The binder covers a mostly helical surface of phage tail assembly chaperone G from Clostridium tagluense, where hydrophobic side chains lie among acidic and polar ones beside a short loop. The binder is an antibody Fv made of two chains, VH and VL.

Target: MKITLDFITGKDTEGEDIVIQKTFIAKVKSRSVRDAMTLISEVNFDNLTPSDLDKVVSFVTDVYGNKFTVDELYDGLGADLFMSTLTESVEGIINGVSSRLDTFPKE

Starting design: VH: EVQLQQSGAELVKPGASVKLSCTASGFLTNYFPSHWVKQRPEQGLEWIGRILPVKGTTKYDPKFQGKATITADTSSNTAYLQLSSLTSEDTAVYYCARSWSMYYWGQGTTLTVSS VL: DIVLTQSQKFMSTSVGDRVSVTCKASQNVLRMLAWYQQKPGQSPKALIYSASSRASGVPDRFTGSGSGTDFTLTISNVQSEDLAEYFCQQSSNSVYTFGGGTKLEIK

In silico complex, binder last:
Amino acid sequence: MKITLDFITGKDTEGEDIVIQKTFIAKVKSRSVRDAMTLISEVNFDNLTPSDLDKVVSFVTDVYGNKFTVDELYDGLGADLFMSTLTESVEGIINGVSSRLDTFPKE
Amino acid sequence: EVQLQQSGAELVKPGASVKLSCTASGFLTNYFPSHWVKQRPEQGLEWIGRILPVKGTTKYDPKFQGKATITADTSSNTAYLQLSSLTSEDTAVYYCARSWSMYYWGQGTTLTVSS
Amino acid sequence: DIVLTQSQKFMSTSVGDRVSVTCKASQNVLRMLAWYQQKPGQSPKALIYSASSRASGVPDRFTGSGSGTDFTLTISNVQSEDLAEYFCQQSSNSVYTFGGGTKLEIK
Repeated sequence: MKITLDFITGKDTEGEDIVIQKTFIAKVKSRSVRDAMTLISEVNFDNLTPSDLDKVVSFVTDVYGNKFTVDELYDGLGADLFMSTLTESVEGIINGVSSRLDTFPKE
Repeated sequence: EVQLQQSGAELVKPGASVKLSCTASGFLTNYFPSHWVKQRPEQGLEWIGRILPVKGTTKYDPKFQGKATITADTSSNTAYLQLSSLTSEDTAVYYCARSWSMYYWGQGTTLTVSS
Repeated sequence: DIVLTQSQKFMSTSVGDRVSVTCKASQNVLRMLAWYQQKPGQSPKALIYSASSRASGVPDRFTGSGSGTDFTLTISNVQSEDLAEYFCQQSSNSVYTFGGGTKLEIK
């Protein structure tokens, strides 16, 4: 399972953001499956509150071993990709090795 | 891998009700939404609604409000579609589908409403 | 309800060709658009989710593109087994909708 985030590393001489992309790979553990089950039971995905959204984002950050922060996840995804990326991450963990997500580890 | 087995074909009279079933096999299927989709002959697909079995929460397309009731039994991994006050407009194949993106599909159940 | 329009009801092509199926949404659906293949007498099968992500086991000659309101499913190197009807579907809100479908015929 993988995610690609945008990072602003500075400004150029004209004041425009310098953006780089980093790709992270998650190794899914049994803990991640349990945490996904809890998340799905507790969060209303049809009407996310800011608190629910923070729970989902924190969960995804933990799955990637905290190689990026919650703020970096919020800031690193375009608004059009944000929800689909979060739902794919949660669903991919539950769906196992035969999931539609090609990045699941096979080890 | 998730597999979905739907109940057999139904022939019913107008005004009756019917309850169709979809049994899932596979890992953690109660944590995936269960959707119902209608397909009339020579027509496209219509999403009816879904249930998230672990929570029992439902959503429906407004056009099926009052027509369709979606329920689930988590102990048997089975979702149900109940259709009330049947008319010829309800004659269709009904599919169940699983996951948020409707990745897994059943074989379909043919419902015929005829006098 | 969000209306998805597939303006081409029927398309005809030859083995080895490239064909594109279009889908236009009545409002912004972000990247929360999927594509399904339905072969004659069969249930629908997932091809693409999140606008461009291929479902497991789907050949790489199937590609999805687009964001917002305009989406395309492209089939390169069309094969005889690609004879099917293709549907787009959006999940950007709690009420899912399908496009009207595009039937692909192979000469």

All structures and effects on binding here are computed, and none has been tested experimentally. Numbering runs sequentially along each chain. Binder residues carry a VH or VL prefix, and unprefixed residues belong to the target. Each variant is built on and compared with the template, the best design so far.

## Variant 1: VH Y31M, VL S94A

When VH Y31M and VL S94A are applied, predicted binding weakens sharply. In the template, VH Y31 in CDR-H1 rests against hydrophobic M37 and I40, while VL S94 in CDR-L3 touches D46. The variant cannot be placed reliably, so lost aromatic packing is only a possible cause.

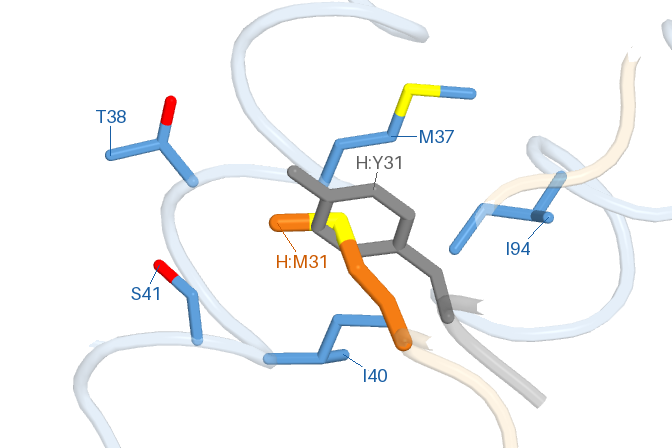
VH Y31M near M37 and I40, with the old side chain gray, the new one orange and target residues blue. In every panel, a dashed line is a polar contact in that particular model; a bond that most other predictions lack is treated as absent in the text.

## Variant 2: VH Y31S, VH Y104Q

Modelled with the target, the variant carrying VH Y31S and VH Y104Q seems a much weaker binder. No dependable pose emerges. Serine is probably too small to cover M37 and I40, whereas VH Y104 in CDR-H3 has only a faint contact with N95 to lose.

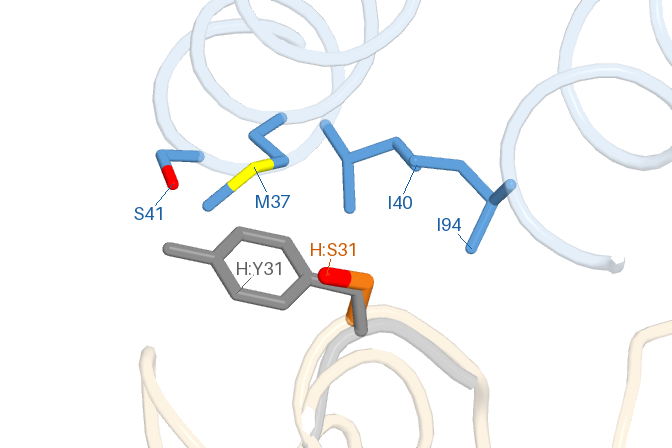
VH Y31S laid onto the template's pose, near M37 and I40.

## Variant 3: VH S99R, VL L30I

The variant with VH S99R and VL L30I is dropped, as it is predicted to bind far worse. VH S99 in CDR-H3 hydrogen-bonds to E91, and VL L30 in CDR-L1 lies against D80. Arginine might suit a glutamate in charge yet be too bulky here, but without a trustworthy pose the cause stays open.

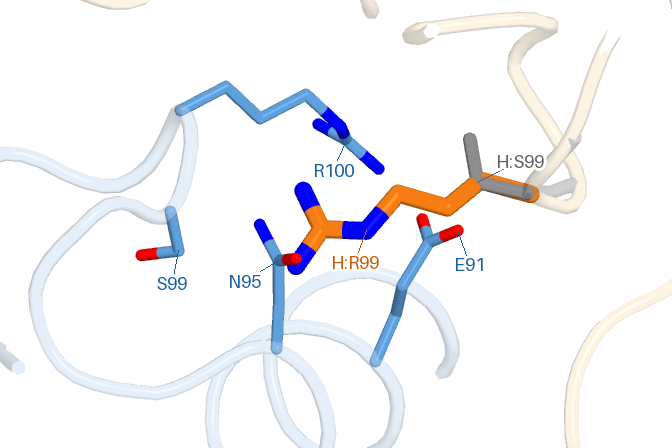
VH S99R laid onto the template's pose, near E91 and N95.

## Variant 4: VH F32L, VH K55Q

With VH F32L and VH K55Q, the variant outperforms the template in predicted binding. In CDR-H1, VH L32 keeps the phenylalanine's contact with I94 and adds E91. In CDR-H2, VH Q55 still lies against S41, and it hydrogen-bonds to the backbone of I40, S41 and V43, where lysine bonds only to V43. An amide can both donate and accept hydrogen bonds, which may suit this exposed backbone.

Elsewhere, VL M32 gains contact with M83 and VH S99 loses its bond to E91. Neither edit can be credited alone, and both carry forward.

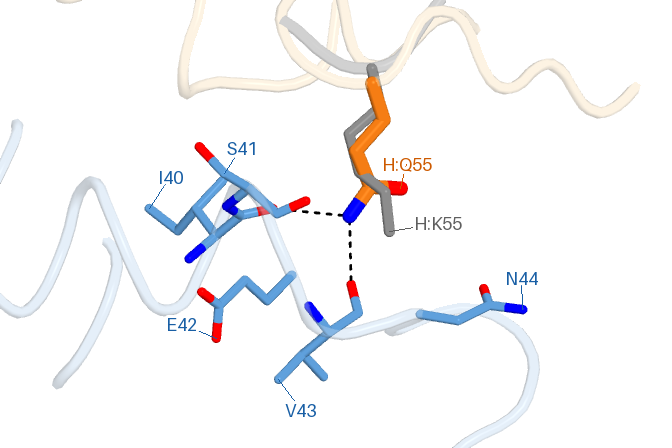
VH K55Q beside I40, S41 and V43.

## Variant 5: VH Y104Q, VL M32N, VL S53K

For VH Y104Q, VL M32N and VL S53K together, predicted affinity is higher than the template's. In CDR-L2, a serine with no stable contact gives way to VL K53, which is long and positive and forms a salt bridge with E88. VH Q104 gives up the tyrosine's packing and hydrogen bond with N95, but VH Y103 takes over both, and VH S99 also bonds there.

VL N32 loses the methionine's contact with M83 and only grazes S84, while VL S67 loses its bond to D80. The salt bridge plausibly helps, though its share is not isolated. All three edits join the template.

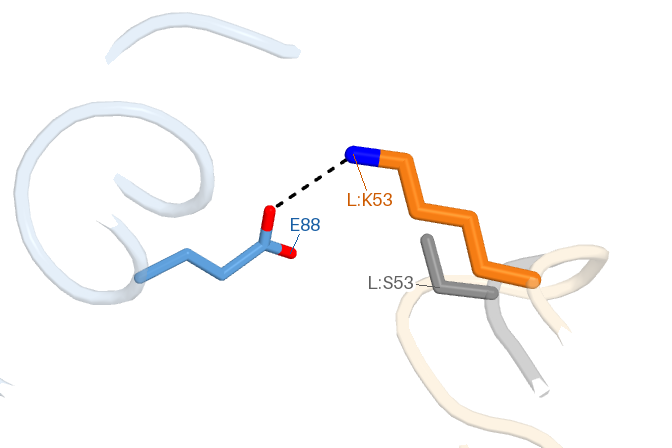
VL S53K beside E88.

## Variant 6: VH F27K, VH Y31Q

For VH F27K with VH Y31Q, the computed result is a large loss of binding. VH F27 only brushes M37, while VH Y31 covers M37 and I40. Two polar replacements in CDR-H1 probably suit this hydrophobic patch poorly, although there is no reliable pose to inspect.

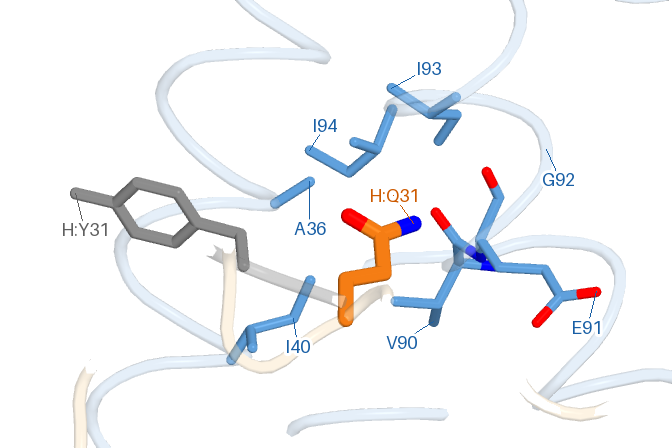
VH Y31Q laid onto the template's pose, near I40, E91 and I94.

## Variant 7: VH R98Y, VH W100Y, VL S94Y

When VH R98Y, VH W100Y and VL S94Y are applied, binding is expected to weaken. VH W100 in CDR-H3 spans I40, F45, T87 and E91. Tyrosine keeps the bond from its own backbone to E91 but packs only against T87, suggesting that the smaller ring underfills the site.

VH Y98 skims I94 and N95, where arginine has no stable contact, and VL Y94 still touches D46. New contacts from VH F27 to V97 and L101 do not rescue the variant.

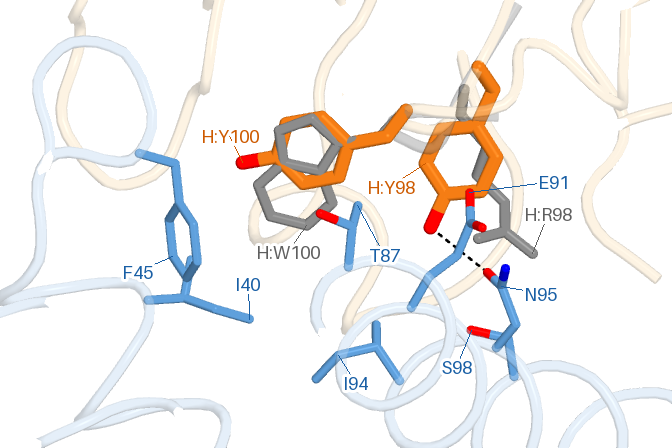
VH W100Y and VH R98Y among I40, F45, T87, E91 and I94.

## Variant 8: VH Y31W, VH L52N

In the modelled complex, VH Y31W with VH L52N appears to give a much weaker binder. Tryptophan still covers M37 and I40, but VH N52 in CDR-H2 nearly loses the leucine's contact with I40. VH L28 also leaves V33, and VH Q55 no longer packs against S41. A polar residue beside I40 and a bulkier ring could both contribute.

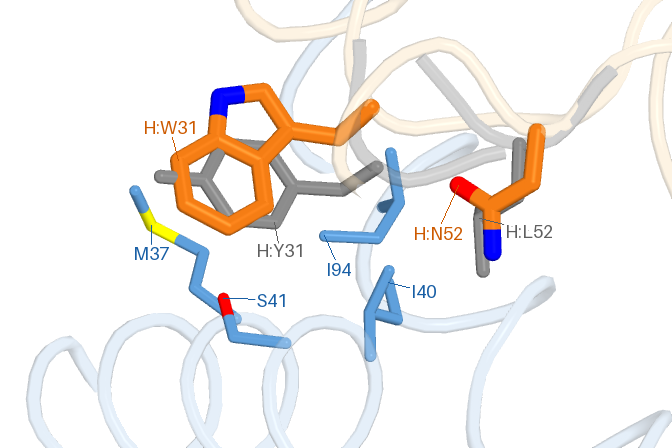
VH Y31W and VH L52N near M37, I40 and S41.

## Variant 9: VH L32I, VH Y103S

The variant with VH L32I and VH Y103S is set aside for weaker predicted binding. VH I32 keeps I94 but loses E91, perhaps because isoleucine branches closer to the backbone. VH S103 loses the tyrosine's packing and hydrogen bond at N95. VH S99 also releases N95, and VH W100 parts from I40.

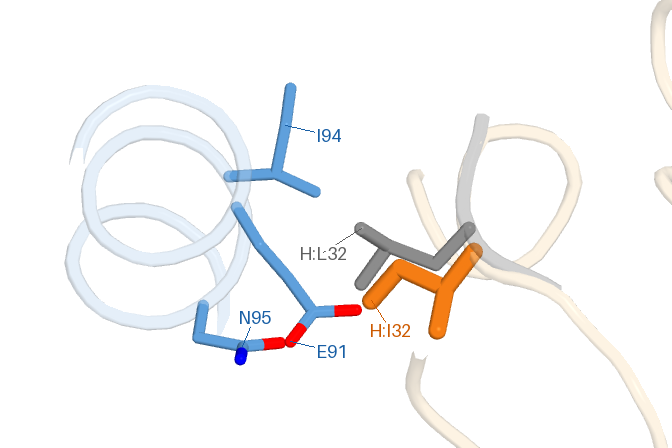
VH L32I near E91, I94 and N95.

## Variant 10: VH L28F, VH L52S

With VH L28F and VH L52S, predicted binding falls short of the template's. VH F28 in CDR-H1 keeps V33 and M37 but trades V97 for I94. VH S52 exchanges packing against I40 for a hydrogen bond to D46, and VH Q104 replaces VH Y103 at N95. The new polar bonds may not repay the lost packing.

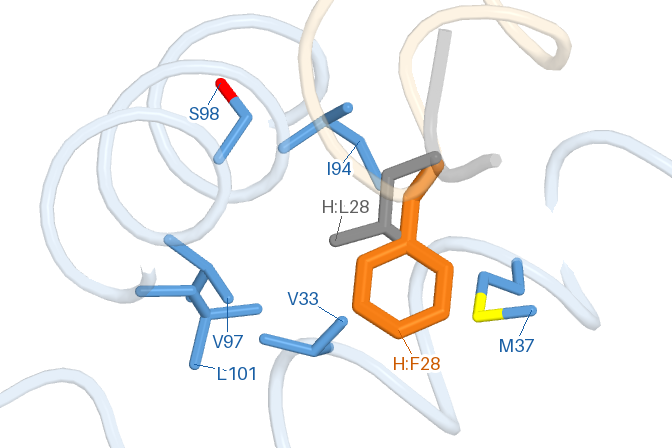
VH L28F among V33, M37, I94 and V97.

## Variant 11: VH Y31W, VH S99V

For VH Y31W with VH S99V, predicted affinity is far lower. Tryptophan retains M37 and I40 and adds hydrogen bonds to S41 and the M37 backbone. VH V99 rests against E91 in place of bonding to N95, while VH L32 loses its E91 contact and the VH S101 backbone loses its bond there. Extra bonds in one place may not offset disturbance in another.

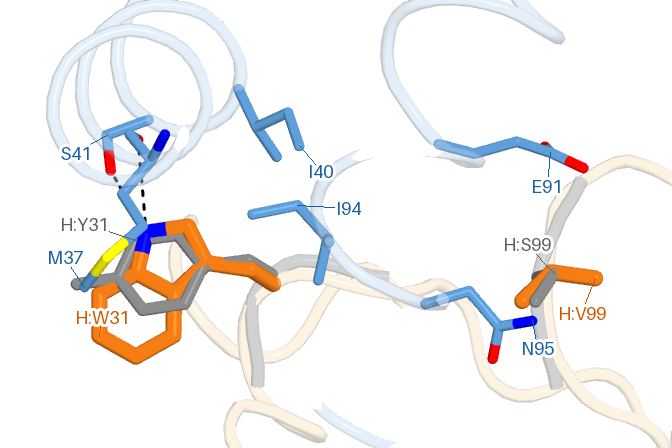
VH Y31W and VH S99V near M37, S41, E91 and N95.

## Variant 12: VH Y31W, VH V54S

For VH Y31W with VH V54S, the predicted result is a large loss of binding. Tryptophan again covers M37 and I40 and bonds to the M37 backbone. VH V54 in CDR-H2 sits against I40 and S41, whereas serine hardly reaches I40. The pose shifts, costing VH W100 its packing with E91 and VH Y103 its bond to N95. Three large losses with different partner edits cast suspicion on VH Y31W.

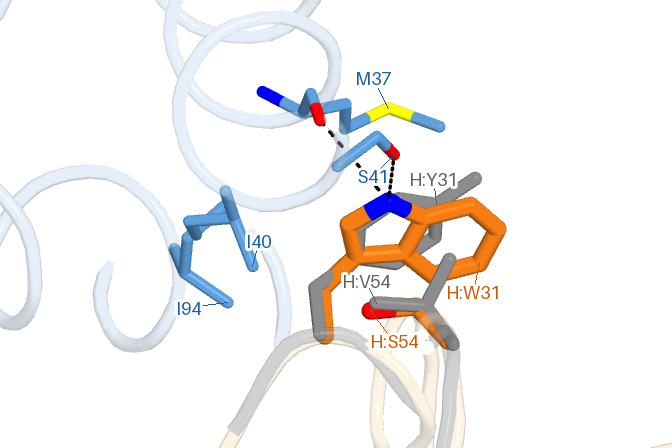
VH Y31W and VH V54S near M37, I40 and S41.

## Variant 13: VH S99G, VL L30Y

When VH S99G and VL L30Y are applied, binding is expected to stay about the same. Glycine gives up the bond to N95 and only grazes E91, while tyrosine lies against D80 as leucine does. The serine's bond seems dispensable, unless the edits offset each other. The template is unchanged.

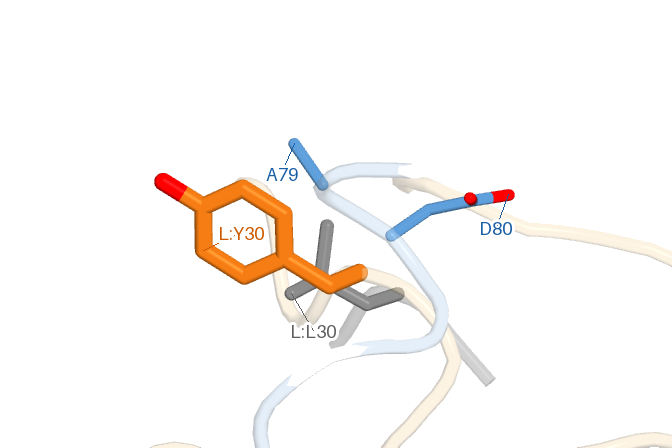
VL L30Y beside A79 and D80.

## Variant 14: VH Y31N, VH V54R

Modelled with the target, VH Y31N plus VH V54R looks like a far weaker binder. Both original residues pack against I40, and both replacements are more polar. That mismatch is a reasonable guess, but the variant's pose is too uncertain to confirm it.

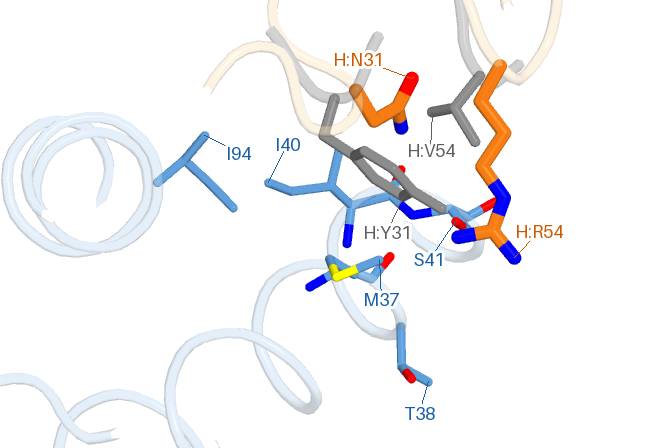
VH Y31N and VH V54R laid onto the template's pose, near M37, I40 and S41.

## Variant 15: VH K59T, VH S99H

The variant with VH K59T and VH S99H is dropped because it is predicted to bind worse. VH T59 in CDR-H2 hydrogen-bonds to D46, where lysine only packs. VH H99 keeps the bond to N95, adds one to E91, and packs against both and the target's F104. However, the pose shifts, separating VH L28 from V33, and VH L32 and the VH S101 backbone from E91. The larger histidine may gain contacts at its neighbours' expense.

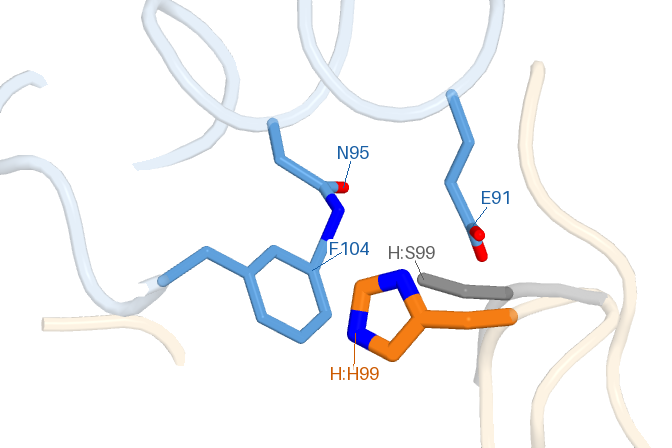
VH S99H near the target's E91, N95 and F104.

## Variant 16: VH R50K, VH S99G

With VH R50K and VH S99G, predicted binding surpasses the template's. VH K50 in CDR-H2 preserves the arginine's salt bridge with D46, and glycine again loses the N95 bond and just brushes E91. These contacts do not explain the gain. The neutral result for VH S99G alongside VL L30Y hints at a role for lysine without isolating it. Both edits enter the template.

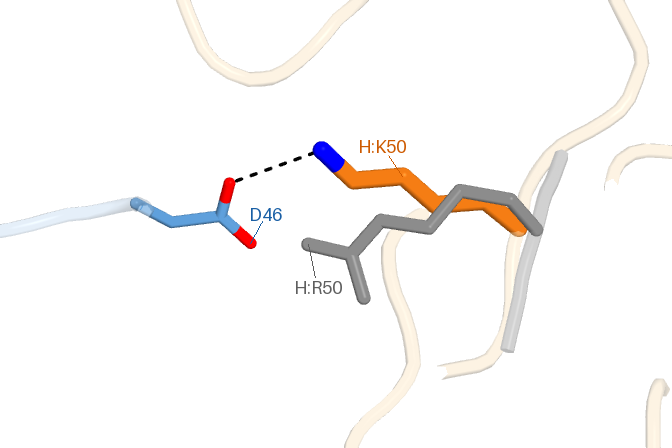
VH R50K beside D46.

## Variant 17: VH F27W, VH L32V, VL S50G

For VH F27W, VH L32V and VL S50G together, computed affinity is far lower. VH W27 turns a faint contact with M37 into packing. The shorter VH V32 keeps I94 but loses E91, and VL G50 in CDR-L2 lacks the hydroxyl that bonds to E88. Either loss could matter, as could the tryptophan's bulk.

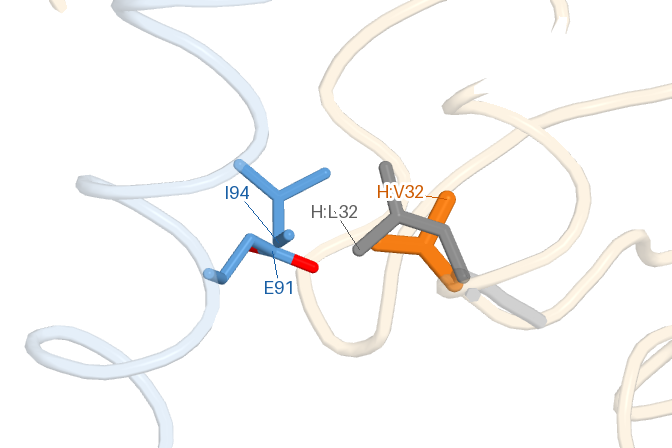
VH L32V near E91 and I94.

## Variant 18: VH F27D, VL S94R

For VH F27D with VL S94R, the modelled result is a loss of binding. VH D27 gives up the faint M37 contact. VL R94 leaves D46, rests against I40 and forms a salt bridge with E91, but in a different pose. The bridge thus belongs to a rearranged interface that appears less favorable overall.

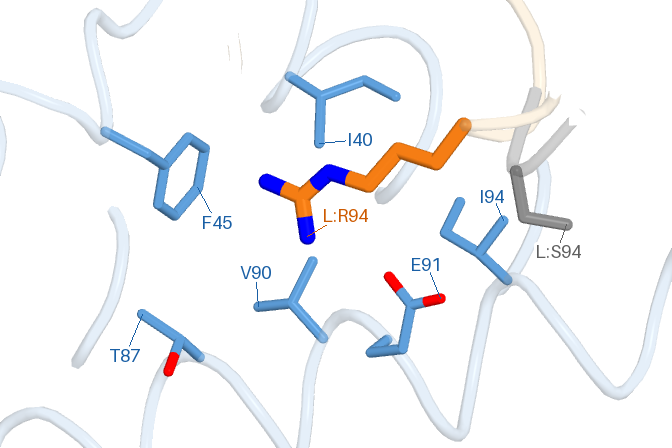
VL S94R near I40, F45 and E91, with the template laid onto the new pose.

## What the target wants

The best design is variant 16, predicted to bind far better than the start and with a confidently modelled interface. It carries VH F32L, VH R50K, VH K55Q, VH S99G, VH Y104Q, VL M32N and VL S53K.

Final design: VH: EVQLQQSGAELVKPGASVKLSCTASGFLTNYLPSHWVKQRPEQGLEWIGKILPVQGTTKYDPKFQGKATITADTSSNTAYLQLSSLTSEDTAVYYCARGWSMYQWGQGTTLTVSS VL: DIVLTQSQKFMSTSVGDRVSVTCKASQNVLRNLAWYQQKPGQSPKALIYSASKRASGVPDRFTGSGSGTDFTLTISNVQSEDLAEYFCQQSSNSVYTFGGGTKLEIK

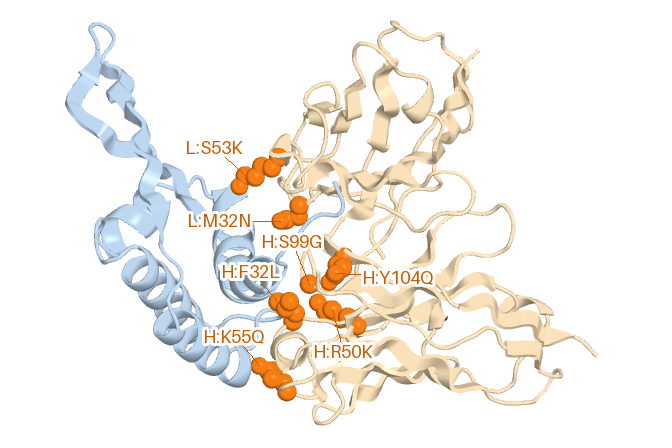
The final complex, with the target pale blue, the binder pale orange and side chains that differ from the start as orange spheres.

The predictions favor closely fitted hydrophobic side chains at the centre: VH Y31 on M37 and I40, VH W100 across I40, F45, T87 and E91, and VH L32 on E91 and I94. VH L28 extends this cover to V97, while VH L52 and VH V54 flank I40.

Around that centre, they favor lysines facing acids, with VH K50 at D46 and VL K53 at E88. Hydrogen bonds complete the interface, from VH Q55 to the backbone of I40 and V43, VH S101 to E91, VH Y103 to N95, and VL S50 to E88. VH position 99 does best when small, as glycine or serine.

Because the edits come in groups, these preferences are inferences. The clearest is to keep VH Y31, since every variant replacing it is predicted to bind far worse. The predictions also disfavor polar replacements for VH L52 or VH V54, isoleucine or valine for VH L32, smaller residues for VH W100 or VH Y103, and new contacts that come at the cost of shifting the pose.